The surface this binder covers is an exposed strand edge and the hydrophobic patch beside it, bordered by loops bearing charged and polar side chains. It belongs to the CS domain of chimpanzee dynein axonemal assembly factor 4. Structures and outcomes alike came from a computer model's predictions, not from laboratory measurements.

Target sequence: LQVSDYSWQQTKTAVFLSLPLKGVCVRDTDVFCMENYLKVNFPPFLFEAFLYAPIDDESSKAKIGNDTIVFTLYKKEAAMWETLS

Starting binder: MSEKLKKLQKEFDKRIEKIAEENDFDDDNEVFIIAFFLSSLLKKFGYNEGFEFKLPRKKEYKNLSKEEKKEKHRKMLKKQAKEEIKKLAKKEQ

The predicted pose of the binder on its target:
Amino acid sequence: LQVSDYSWQQTKTAVFLSLPLKGVCVRDTDVFCMENYLKVNFPPFLFEAFLYAPIDDESSKAKIGNDTIVFTLYKKEAAMWETLS
Amino acid sequence: MSEKLKKLQKEFDKRIEKIAEENDFDDDNEVFIIAFFLSSLLKKFGYNEGFEFKLPRKKEYKNLSKEEKKEKHRKMLKKQAKEEIKKLAKKEQ
Repeated sequence: LQVSDYSWQQTKTAVFLSLPLKGVCVRDTDVFCMENYLKVNFPPFLFEAFLYAPIDDESSKAKIGNDTIVFTLYKKEAAMWETLS
Repeated sequence: MSEKLKKLQKEFDKRIEKIAEENDFDDDNEVFIIAFFLSSLLKKFGYNEGFEFKLPRKKEYKNLSKEEKKEKHRKMLKKQAKEEIKKLAKKEQ
């Protein structure tokens, strides 16, 4: 299943991507992050994005809350993105 | 630092060790599982901020044995847990 109820916000230097965790099997979660790509496999859901511009994947972080995980992706070049992908 | 935060810090350390010992995790999943339970522990203590952690980098780990990766994950999470406690202690002052 593909995640369709994600949200994202941005500044010139960062992207904040929120994914729902409700109904997710955390034990089977796999996250793959590269400069232009993010894949979050948390069965039964999959989120995948080919990012609009490069990020610094070395500085990437996540915050796990009650029903959401928020990824903070730091942009390599400061600019507002027109789209996530 | 309050007695509540000292107890929380001990519970963070205890939970990290227990989950890592009890699970035969492939690398990155161990970090997410532990972070999930630490977030739950924060809520139990009345803190609703969530647990923030740095994503493990696959290139940083590629030449490490399974046990070395587990140890690196434990150290990273303990460091992040200490940083979270520091932030909470600042808010209480």

At the start, the binder's Phe51, Phe53 and Leu55 made backbone hydrogen bonds with target Ile64, Ala62 and Ser60, pairing a short strand with the exposed edge. Its second helix laid Phe32, Ile33 and Phe36 across the neighbouring patch.

Round 1 combined F32Q, E52W and L55W, and gave a poorer predicted binder. Binder Phe32 had rested on target Val31 and Ile69, whereas polar glutamine only grazed the patch. Trp52 gave up a salt bridge to target Lys61, while Trp55 reached further, to target Val31 and Cys33. The starting design was retained.

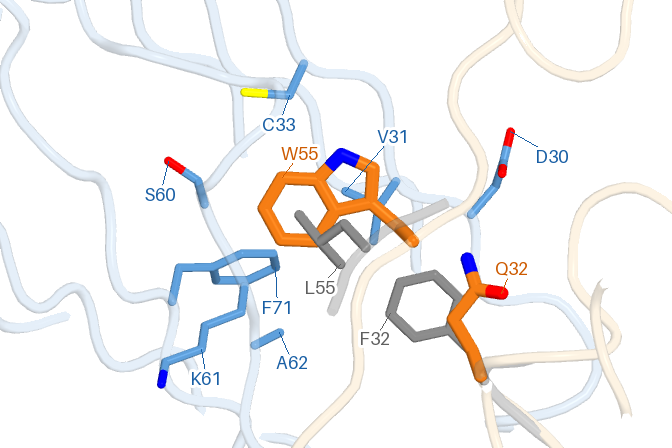
L55W and F32Q, with old side chains gray, new ones orange, and target residues including Val31, Cys33 and Phe71 blue. Only one of the repeated predictions is pictured each time, with dashes for its possible hydrogen bonds; some don't hold up in repeat predictions, and the text doesn't count them.

Round 2 tried F32Y and K43L, and the predicted effect was positive. Tyr32 preserved the ring's contacts and added target Thr29. Leu43 still lay against target Asn66, though without lysine's hydrogen bond. Either swap could have been responsible, and both were carried forward.

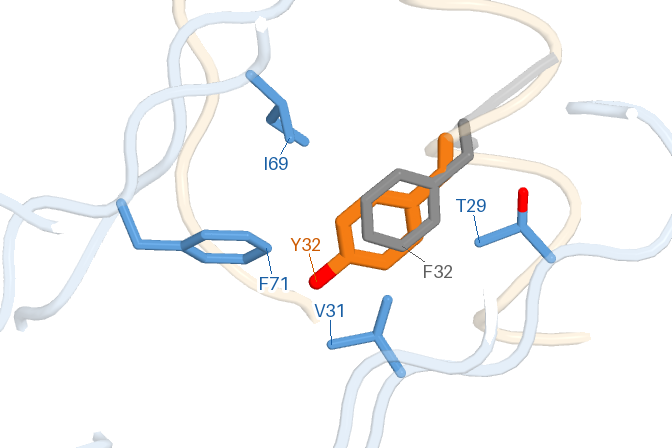
F32Y beside target Thr29, Val31, Ile69 and Phe71.

In round 3, L43V and E52D were far inferior by the score to the best design so far. Both shorten side chains that had touched the target, at its Asn66 and Lys61 respectively. The binder could not be placed reliably, so insufficient reach is only a guess.

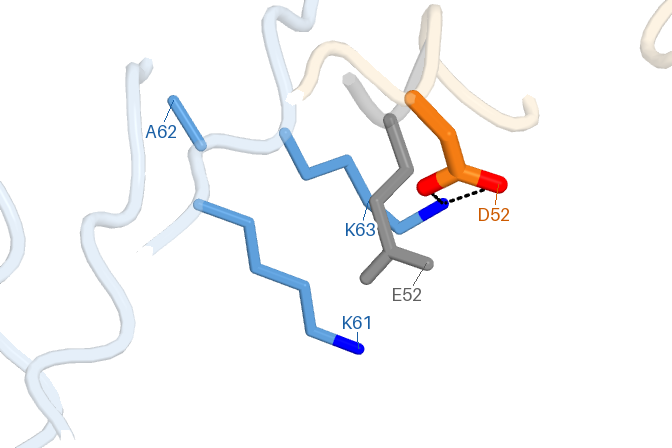
E52D near target Lys61, Ala62 and Lys63.

Round 4 brought F36Y, L55I and H73N, yielding a much better predicted binder that became the best design so far. Tyr36 touched the same target residues as phenylalanine: Leu21, Val26 and Ile64. Ile55 kept most of leucine's contacts, including target Cys33 and Phe71, and Asn73 stayed off the interface. Binder Arg57 gained a salt bridge to target Asp57, but these modest differences do not readily explain so large a gain.

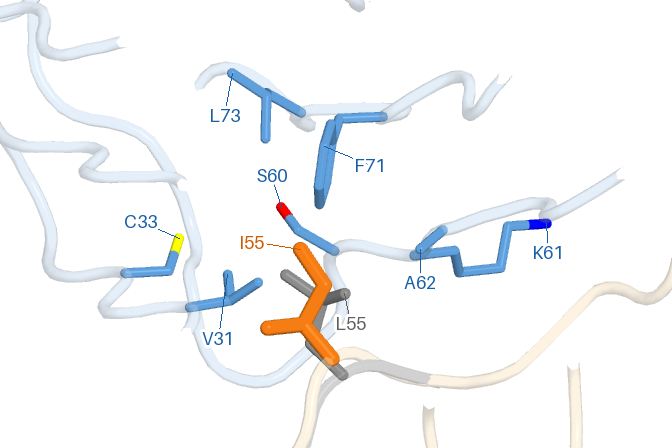
L55I among target Cys33, Ser60, Lys61 and Phe71.

E52Q and I55V, in round 5, were predicted to be very harmful. Glutamine removes the charge that had paired with target Lys61, and valine offers one carbon less to target Cys33 and Phe71. With no dependable model of the complex, neither explanation could be checked.

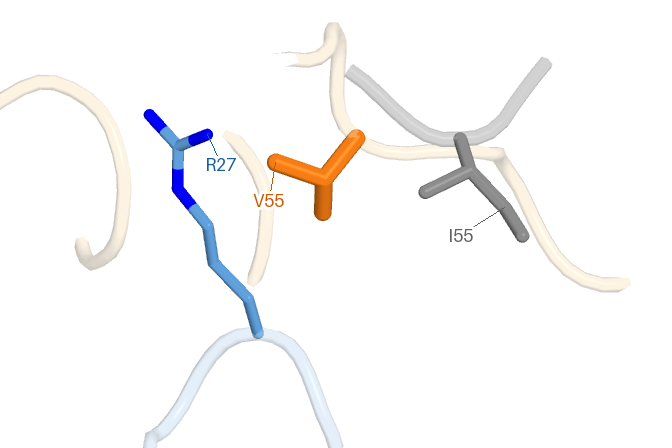
I55V near target Arg27, with the old binder laid onto the new pose.

Round 6 made the swaps N23I, Y32E and Y36F, with a strongly negative predicted effect. Again the binder's placement was uncertain. A plausible cost was putting a charge where a ring had covered target Val31 and Ile69, since carboxylates are hard to strip of water.

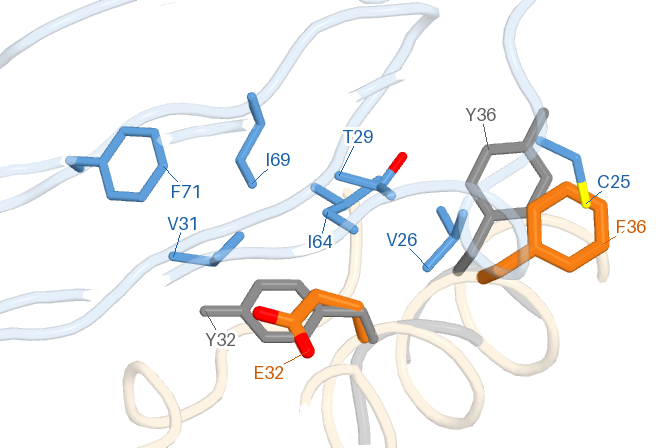
Y36F and Y32E with target Val26, Val31, Ile64 and Ile69.

N23S, D28E and L43K left the score about level in round 7. Glu28 no longer sat close to the like-charged target Asp30, Lys43 only brushed target Asn66, and Ser23 made no lasting contact. These positions seem tolerant, unless small effects cancelled. None of the swaps was kept.

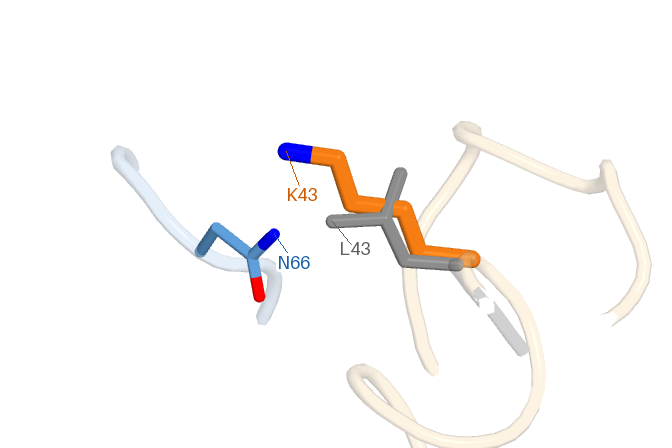
L43K next to target Asn66.

Round 8 paired I33L with E52I and produced a far poorer predicted binder. Leu33 still met target Arg27. Ile52 stayed against target Lys61 and Lys63 but could not form the salt bridge, and binder Tyr36 came away from target Leu21. Losing an acid beside two lysines may have contributed.

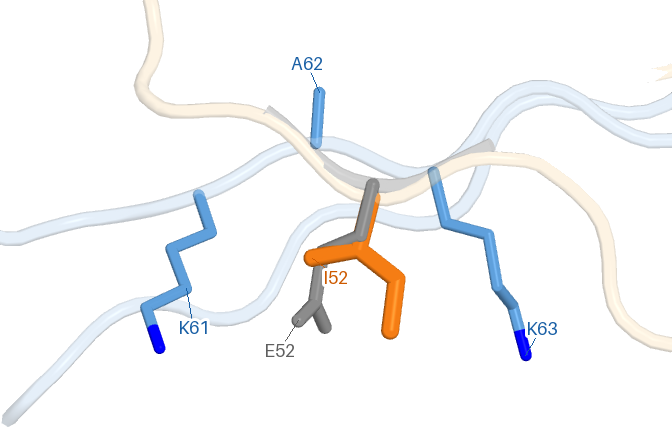
E52I alongside target Lys61, Ala62 and Lys63.

In round 9, K54N and R57N were predicted to be harmless, though they were not adopted. Asn54 lost a hydrogen bond to the backbone of target Glu58, and Asn57 lost salt bridges to target Asp57 and Glu58. Even the bridge from binder Glu52 to target Lys61 disappeared. Surface ion pairs compete with water, which may be why these seemed dispensable.

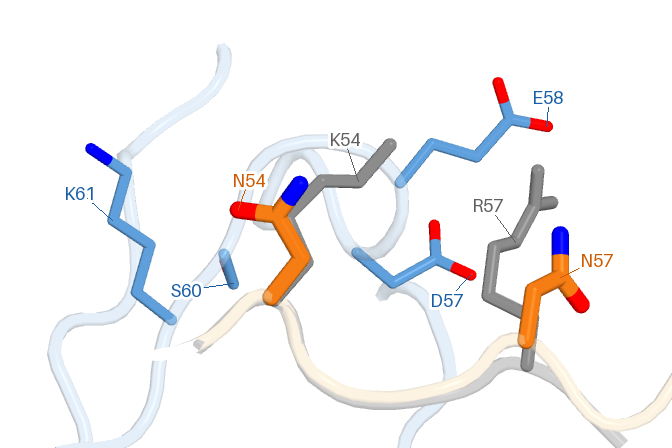
R57N and K54N with target Asp57, Glu58, Ser60 and Lys61.

Round 10, with Y36F, L43K and E52Q, was markedly inferior by the score. The binder shifted on the target: Phe36 left its usual site for target Val31, and Gln52 ended up near target Asp30 instead of the lysines. Lys43 had been tolerated in round 7, so suspicion falls more on the other two swaps.

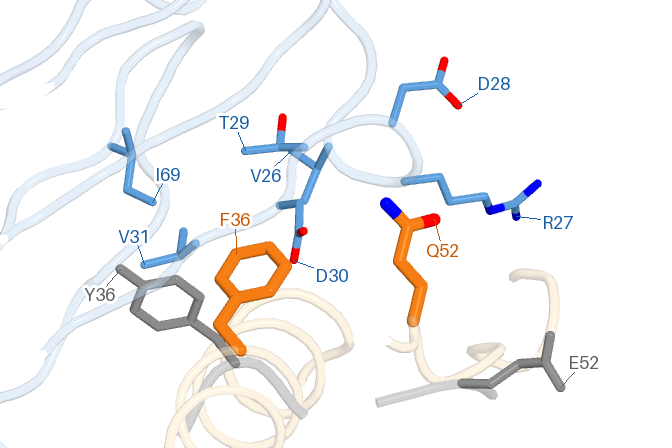
Y36F and E52Q near target Val26, Asp30 and Val31, with the old binder laid onto the new pose.

For S39N, F51I and E52Q in round 11, the predicted effect was negative. Asn39 added a hydrogen bond to the backbone of target Gly65, and Ile51 kept the strand pairing, which uses only main-chain atoms. Gln52 still touched the target lysines but no longer complemented their charge, one possible cause.

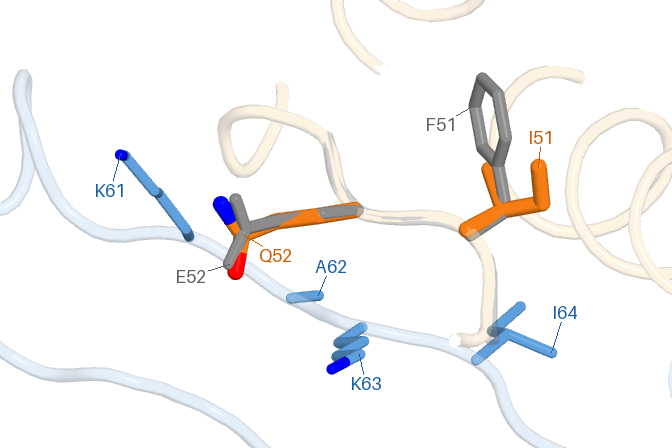
E52Q and F51I along target Lys61, Ala62, Lys63 and Ile64.

Round 12 introduced A35G, S39T and K54A, which were predicted to be highly harmful. Thr39 gained a hydrogen bond to the backbone of target Ile64, and Ala54 lost one to target Glu58. Meanwhile, binder Tyr36 parted from target Leu21 and Ile64. Glycine tends to loosen helices, which might have unsettled that neighbouring ring.

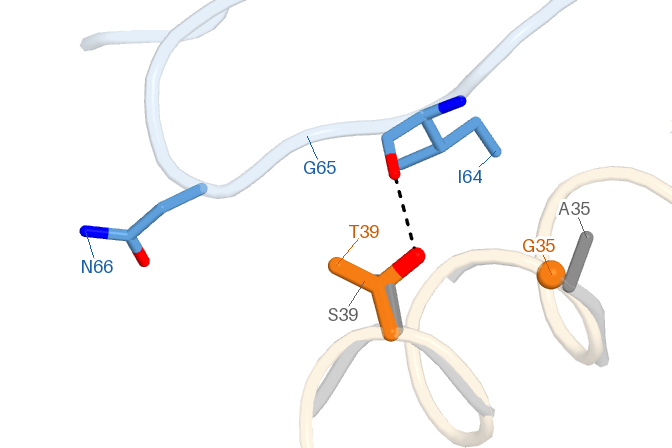
S39T and A35G by target Ile64, Gly65 and Asn66.

F25L and A35I made a much poorer predicted binder in round 13. Leu25 lost a faint contact with target Arg27. Ile35 pressed on target Ile64, which alanine had hardly reached, while binder Tyr32 lost target Ile69 and binder Asn29 lost its hydrogen bond. The extra bulk may have displaced the helix.

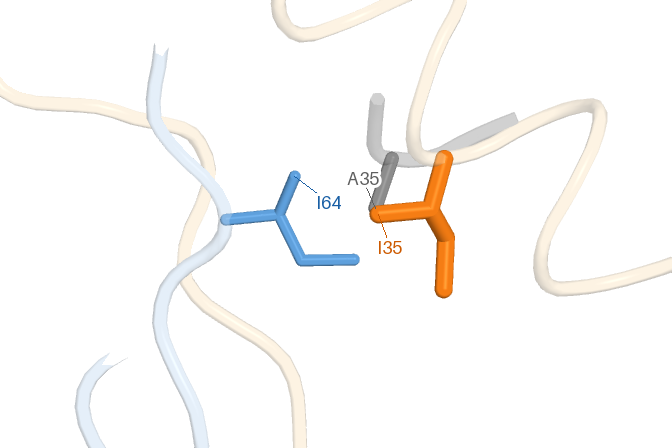
A35I beside target Ile64.

Round 14 tested I33D and F53L, and the result was inferior by the score. Asp33 lay against target Arg27 without forming a salt bridge. Leu53 held its backbone hydrogen bond but lost the ring's packing against target Ala62 and Ile64, suggesting that this position contributes more than strand pairing.

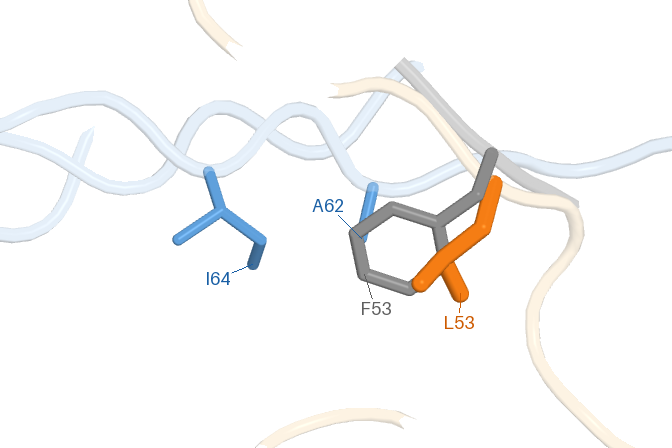
F53L with target Ala62 and Ile64.

In round 15, Y36F and P56N had a large negative predicted effect. Phe36 traded target Ile64 for Asn66, Asn56 formed a hydrogen bond with target Asp57, and binder Phe53 lost its packing against target Ala62. Either tyrosine's hydroxyl or proline's rigidity may have helped to position the interface.

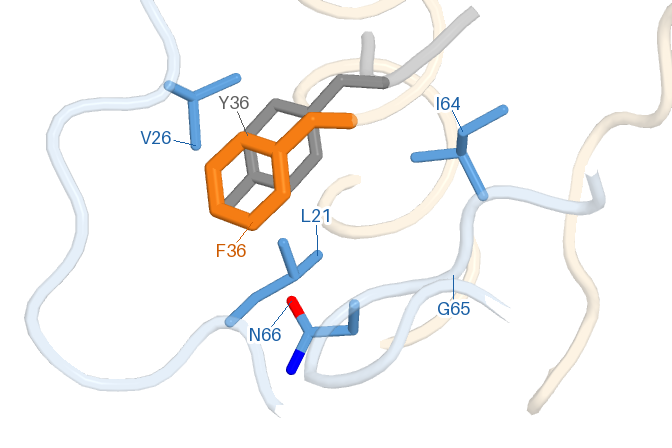
Y36F among target Leu21, Val26, Ile64 and Asn66.

Round 16 applied K7E, R15K and E21K, and the predicted effect was neutral. All three sit on the binder's first helix and made no sustained contact with the target before or after. They were not carried forward.

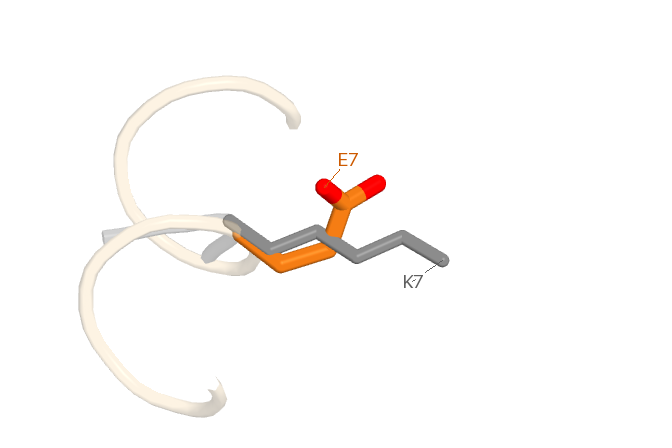
K7E, with no target residue close enough to be drawn.

The best design overall came from round 4 and carried F32Y, F36Y, K43L, L55I and H73N. It was a far better predicted binder than the start, with a confidently modelled interface.

Final binder: MSEKLKKLQKEFDKRIEKIAEENDFDDDNEVYIIAYFLSSLLLKFGYNEGFEFKIPRKKEYKNLSKEEKKEKNRKMLKKQAKEEIKKLAKKEQ

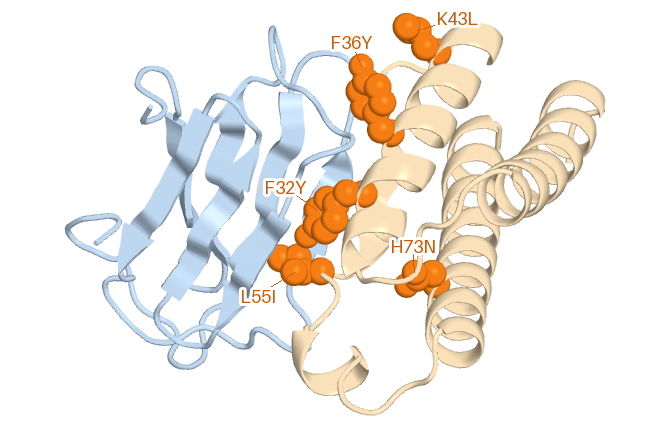
The final complex, with the target pale blue, the binder pale orange and side chains that differ from the start as orange spheres.

The predictions favor a binder that pairs its backbone with target Ser60, Ala62 and Ile64 and covers the adjacent patch with aromatic rings. On the binder, that means Tyr32 over target Val31 and Ile69, Tyr36 over target Leu21, Val26 and Ile64, and Phe53 against target Ala62 and Ile64, with hydrophobic Ile55 beside target Cys33 and Phe71. They also favor binder Glu52 by the target's lysines. Every design that replaced it fared worse, although round 9 suggests that its salt bridge is not the whole reason.

Designs were disfavored when they made binder position 32 glutamine or glutamate, returned Tyr36 to phenylalanine, or replaced Ala35 with something smaller or bulkier. The swaps tried on the first helix and at binder positions 28 and 57 were tolerated. Because swaps always came in groups, each of these preferences remains an inference about predicted binding.